# Minibinder interface with a bacterial lactoylglutathione lyase family enzyme

Target, a catechol 2,3-dioxygenase-like member of this family (possibly a single domain): MEISGIAHIQITVNDLQQAMPFYESVLGFMGMQPVVKAPNGLYMIGGKTAVALTRSSSAHRETPFDQRRIGLHHLCFRAKAAEDIDALYEFLVEKGVTIVHPPEEGDWAPGYYSLLFEDPEGIRLEVNFVPGKGHFANLEQLPLKTLPGYEHYPE

Starting binder, 68 residues: SEEEEEDKFMQRLFQLAMGIEQILYGGGPVTKEQIESIYSFAEENNIPETYIAEDSRKKLEALYKKLS

Modelled complex:
Amino acid sequence: MEISGIAHIQITVNDLQQAMPFYESVLGFMGMQPVVKAPNGLYMIGGKTAVALTRSSSAHRETPFDQRRIGLHHLCFRAKAAEDIDALYEFLVEKGVTIVHPPEEGDWAPGYYSLLFEDPEGIRLEVNFVPGKGHFANLEQLPLKTLPGYEHYPE
Amino acid sequence: SEEEEEDKFMQRLFQLAMGIEQILYGGGPVTKEQIESIYSFAEENNIPETYIAEDSRKKLEALYKKLS
């Protein structure tokens, strides 16, 4: 059995009126397209993945996101080129999006290049680029023992 | 309750979205009947057609006209 990837990520947000314009514009800039857009939900598709938004229940509407709490730490999308990440950064800055770090090389792999930002409620979002055929296509060329969590990477 | 009704509506809305996704981006053969079922499903579940994104509606219409 082999999966083709994540089919969708459904994100619960507290304020849909604030979140929907953010996700529509940012995901749209990244080449995703809306399939459904309703007052109470958004469903966008791109790169063989969908991102959906729903509103938190009333019992949880006062609970903020915290990446150190059990659940989601962050969500990362894969860009096709380093210049796409630079272009996204300029777009996010123009829109006043909270930037956690600007585009920079990371220690995850040789040439790993990424940008980290937040949605309006602090949900952590990353977009990366890895040179070559992608992260997994170059694994036999990487010193896996130097990568976090790769000490026992299966063949 | 109101939250239970909202949860049911959201389930149907995302079922509609996944059906549209399969037609437009699934890569398999598509029939006119499958496209018609999208609109029937929306009507049966009281989902306004305006909740389908405009670009998706245009793509469904273009595909429908292209099919024999």

The site lay mostly on target strands: a stretch from Gln33 to Ala38, and a surface formed by Gln10, Tyr43, Ile45 and Ala52. Binder helix 1 covered these and reached the target loops carrying Asn40 and Ser57, while binder loop residues Tyr51 and Ala53 paired with the backbone of target Lys37 and Val35.

All structures and binding effects here were computed, and none was measured in an experiment. Each variant was built on the reference, the best design up to that point, and compared with it.

## Helix 1 against the target loops and Tyr43

The E3K swap reversed the charge of binder Glu3, which rested against target Ser57 and hydrogen-bonded to Ser58. Predicted affinity was lower. Lysine only grazed Ser57, so losing the bonds to Ser58 was the likely cost.

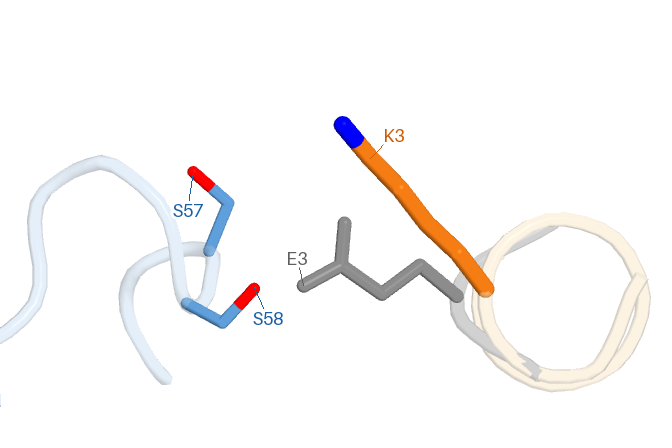
E3K beside target Ser57 and Ser58, with the old side chain gray, the new one orange and target residues blue. Only one of the repeated predictions is pictured each time, with dashes for its possible hydrogen bonds; the discussion ignores those that don't recur across predictions.

M18Q replaced a methionine that lay against target Tyr43. The variant ranked higher and became the reference. Glutamine kept the same contact, leaving the gain without a clear cause, although a polar amide may suit the surroundings of the tyrosine better.

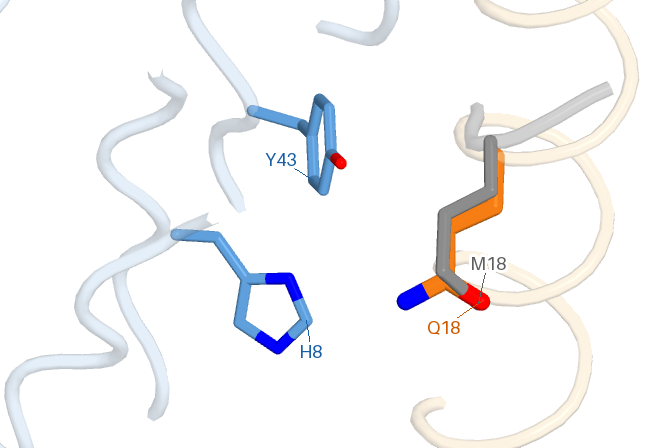
M18Q with target His8 and Tyr43.

M10A shortened a side chain that touched target Asn40. The swap was predicted to be tolerated, with no real gain, and was not kept. Alanine made no lasting contact, but binder Leu13 picked up target Ala38 and Asn40, and binder Phe14 reached target Gly41, perhaps offsetting the loss.

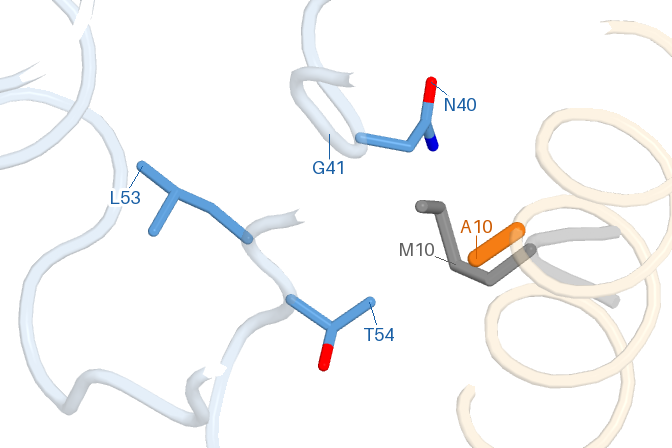
M10A near target Asn40, Gly41, Leu53 and Thr54.

Q18V put valine in place of the glutamine beside target Tyr43. It was expected to reduce affinity. Valine still met Tyr43, while binder Phe9 lost its contact with target Asn40. A short, nonpolar side chain may fit this spot less well than a long, polar one.

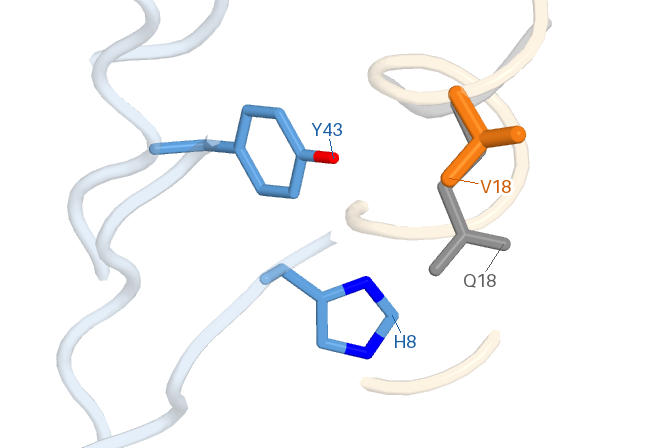
Q18V with target His8 and Tyr43.

## The middle of helix 1 and the strand surface

L13P, F14H, I20M and D55E were made together. On the target, Leu13 had contacted Val36; Phe14 had covered Gln10, Tyr43, Ala52 and Thr54; Ile20 had met Val35; and Asp55 had brushed Gln33. By the model, this variant was far less likely to bind. It could not be placed reliably on the target. Proline may have disrupted helix 1, though its effect was not isolated.

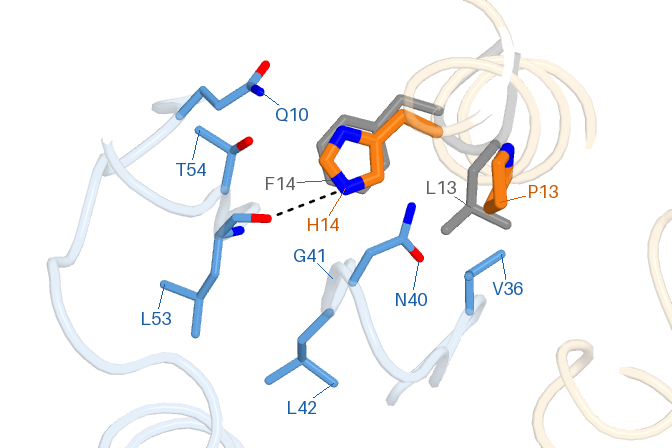
F14H and L13P among target residues including Gln10, Val36 and Asn40.

F14N alone removed the binder ring that spanned target Gln10, Tyr43, Ala52 and Thr54. The variant ranked lower. Asparagine hydrogen-bonded to Gln10, which apparently could not make up for broad aromatic packing.

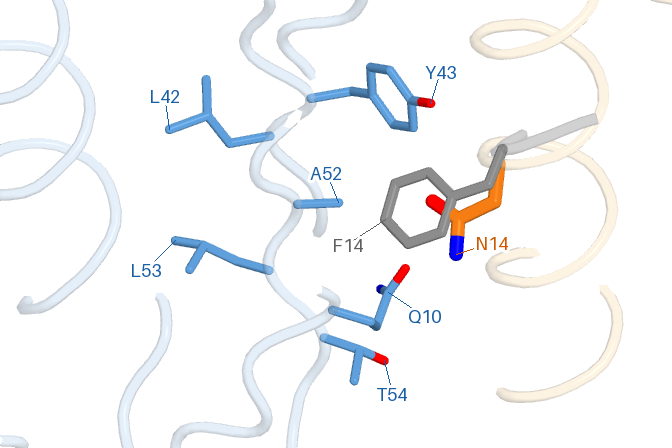
F14N facing target Gln10, Tyr43, Ala52 and Thr54.

M10I changed the methionine next to target Asn40 to a branched residue. Predicted affinity was higher, and the swap joined M18Q in the reference. Isoleucine held on to Asn40 while binder Phe14 gained target Gly41. Having both may have helped, since the alanine variant had gained Gly41 but lost the direct contact from position 10.

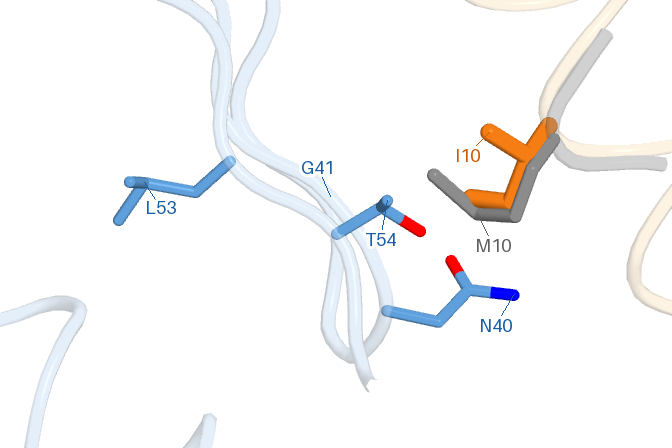
M10I near target Asn40, Gly41, Leu53 and Thr54.

The next variant combined L13Q, F14I, A17I and D55Y. Binder Leu13 had touched target Val36, Phe14 the patch around Tyr43, and Ala17 Val35, Val36 and Tyr43, while Asp55 had skimmed Gln33. The set was predicted to be severely damaging. Gln13 bonded to target Asn40, Ile17 kept Val36 and Tyr43, and Tyr55 lay on Gln33 and Pro34. However, binder Ile14 had no stable partner and Glu3 lost its grip on the target loop, losses that probably outweighed the additions.

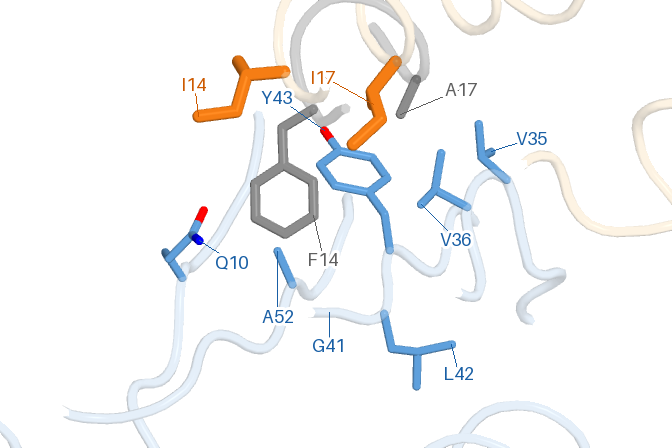
F14I and A17I with target residues including Val35, Val36 and Tyr43.

## Around target Asn40 and the neighboring strands

E6Y replaced a glutamate that scarcely reached target Asn40. Predicted affinity was essentially unchanged, so the reference stayed. Tyrosine hydrogen-bonded to the backbone of target Asn40 and Arg55 and lay against both and Thr54. Meanwhile binder Ile10 lost Asn40 and Phe14 lost Gly41, suggesting an even trade.

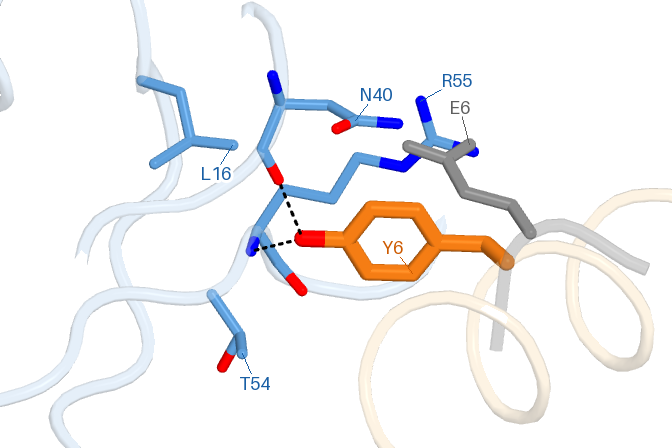
E6Y with target Leu16, Asn40, Thr54 and Arg55.

F9I, F14L, Q18N and E21H ran along helix 1. Binder Phe9 had contacted target Asn40, Phe14 and Gln18 had shared the Tyr43 patch, and Glu21 had bonded to Tyr43 and touched Ile45. This variant ranked lower. Asn18 and His21 both hydrogen-bonded to Tyr43, binder Asp7 gained a salt bridge to target Arg55, and Leu13 reached Ala38 and Asn40. Yet Ile9 and Leu14 made only glancing contact, and binder Glu3 and Tyr25 each lost hydrogen bonding. Weaker packing without the phenylalanine rings was a plausible cause.

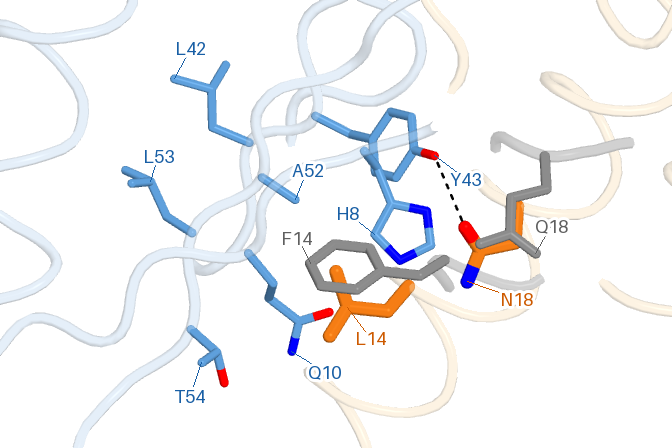
F14L and Q18N with target residues including His8, Gln10 and Tyr43.

F9Y and I10W altered residues resting on target Asn40. They came with E21P, at the contact with target Tyr43 and Ile45, and A53G, at the contact with target Pro34 and Val35. Predicted affinity was far lower. No dependable binding arrangement emerged. A proline within the helix, a bulky tryptophan or a looser loop could each have contributed.

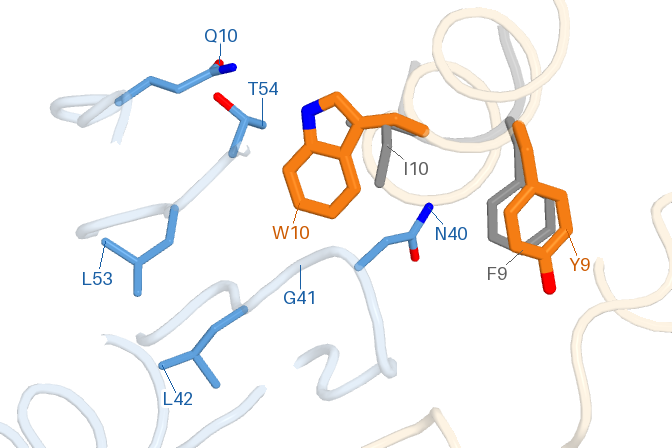
I10W and F9Y near target residues including Gln10, Asn40 and Gly41.

E6Y returned alongside Q11T, L13F and K65A. Binder Glu6 had grazed target Asn40 and Leu13 had touched Val36, whereas Gln11 and Lys65 had no lasting target contact. The combination was predicted to be advantageous and became the reference. Tyr6 again bonded to the backbone of target Asn40 and Arg55, and Phe13 spread over Val36, Lys37, Ala38 and Gly41. Binder Phe9 and Leu16 gained target Ala38 and Val36, respectively, while binder Ile10, Phe14 and Lys59 lost Asn40, Gly41 and Gln33. Since E6Y alone had been neutral, the wider reach of Phe13 was an attractive explanation, but L13F was never tested alone.

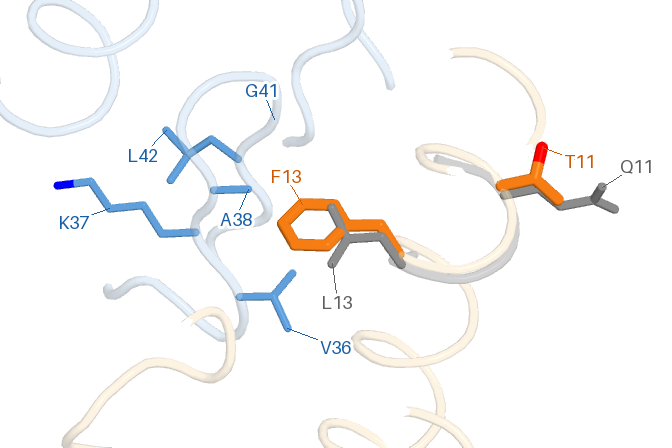
L13F and Q11T with target Val36, Lys37, Ala38, Gly41 and Leu42.

## The binder's periphery and pairing loop

S40A changed a serine in binder helix 2 that made no regular contact with the target. The variant ranked about level and was not adopted. Alanine likewise found no partner, although binder Ala17 gained contact with target Val35.

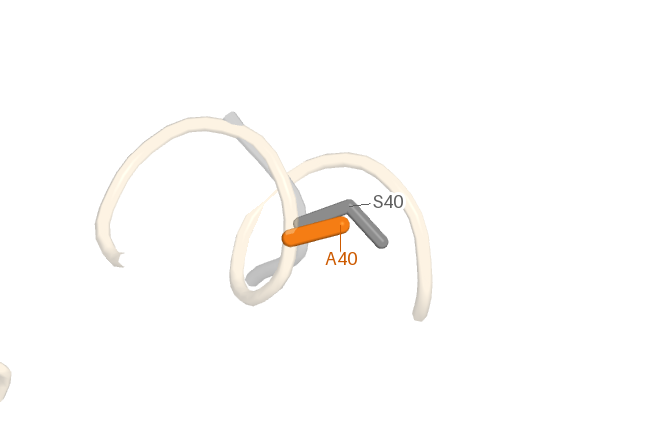
S40A, with no target residue near enough to draw.

D7E, Q15E, T50S and K58R were all peripheral swaps: only Thr50 had any contact, a faint one with target Lys37. Together they were expected to enhance affinity, and all were carried forward. Ser50 still brushed Lys37 and the others remained unengaged, so the contacts did not explain the gain.

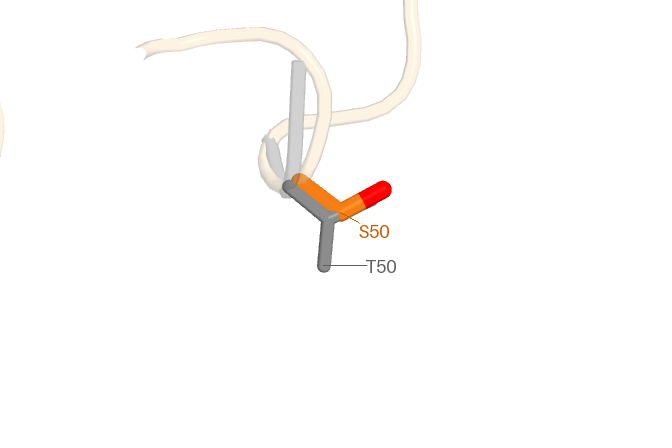
T50S, with no target residue within drawing range.

Y6T, F9Q, A53Y and S56D were combined. Binder Tyr6 had bonded to the target backbone at Asn40 and Arg55, Ala53 and Ser56 had done so at Val35, and Phe9 had covered Ala38 and Asn40. The model made this variant much less likely to bind. No trustworthy complex was obtained, possibly because the helix and the loop region were disturbed at once.

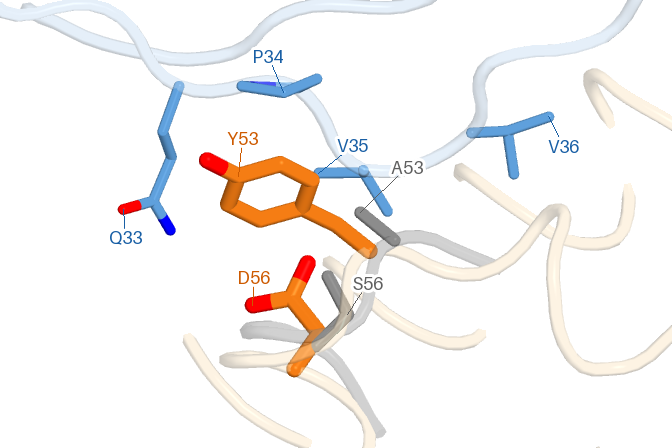
A53Y and S56D beside target Gln33, Pro34, Val35 and Val36.

## Helix 1 over target Val35, Val36 and Tyr43

F13V, F14M, E21L and A53T replaced the binder rings over target Val36 and Tyr43, the glutamate bonded to Tyr43, and the alanine paired with Val35. The variant ranked far lower. Thr53 preserved the backbone pairing, but Val13 hardly reached Val36, Met14 touched only Gly41 and Tyr43, and Leu21 kept Ile45 without the bond to Tyr43. Binder Phe9 and Leu16 also disengaged, though Ile10 regained target Asn40. Thinner packing along the helix was the likely problem.

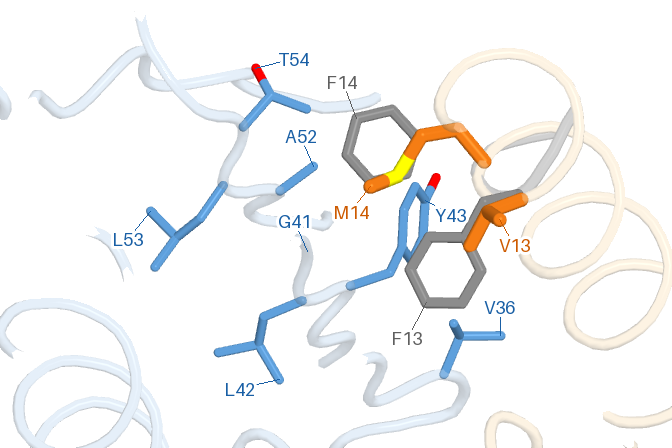
F14M and F13V with target residues including Val36, Gly41 and Tyr43.

E3Q, F9M, A17L and I20M were tried as a set. Binder Glu3 had touched target Ser57 and formed a salt bridge with Arg61, Phe9 had met Ala38 and Asn40, Ala17 had sat against Val36 and Tyr43, and Ile20 against Val35. The swaps were expected to reduce affinity sharply. The binder's placement was too uncertain to assign contacts. Crowding by Leu17 or loss of the salt bridge might have been responsible.

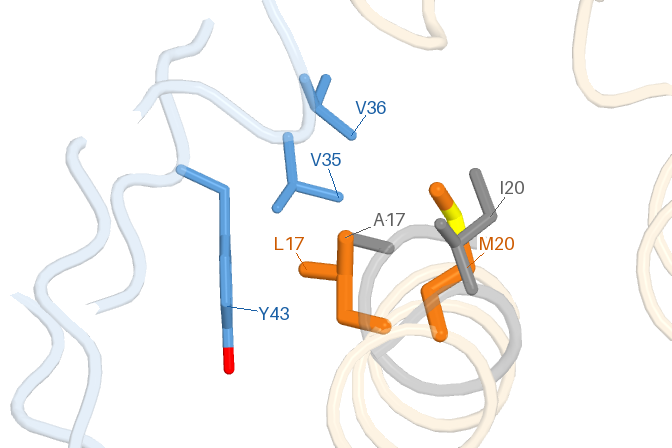
A17L and I20M facing target Val35, Val36 and Tyr43.

## The whole interface

The best design ranked far higher than the start and carried E6Y, D7E, M10I, Q11T, L13F, Q15E, M18Q, T50S, K58R and K65A. Its interface was predicted with confidence.

Final binder: SEEEEYEKFITRFFELAQGIEQILYGGGPVTKEQIESIYSFAEENNIPESYIAEDSRRKLEALYAKLS

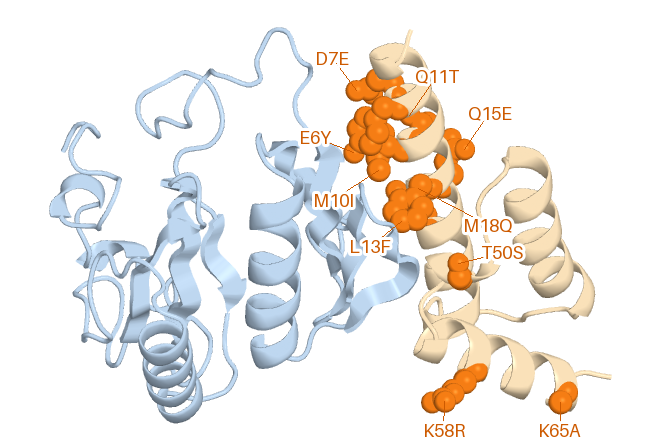
The final complex, with the target pale blue, the binder pale orange and side chains that differ from the start as orange spheres.

The predictions favored an aromatic face on binder helix 1, with Phe14 over the target's Tyr43 patch, Phe13 across Val36 to Ala38, and Phe9 and Tyr6 around Asn40. Single swaps supported phenylalanine at binder position 14, glutamine at 18, isoleucine at 10 and glutamate over lysine at 3. Evidence from combined swaps, and therefore less certain, favored a small Ala17, a hydrophobic Ile20, Glu21 bonded to target Tyr43, and binder Ala53 and Ser56 bonded to the backbone of target Val35.

The predictions disfavored variants with proline in helix 1, smaller side chains at 13 or 14, or larger ones at 17. They also gave little reason to add hydrogen bonds at the expense of existing packing.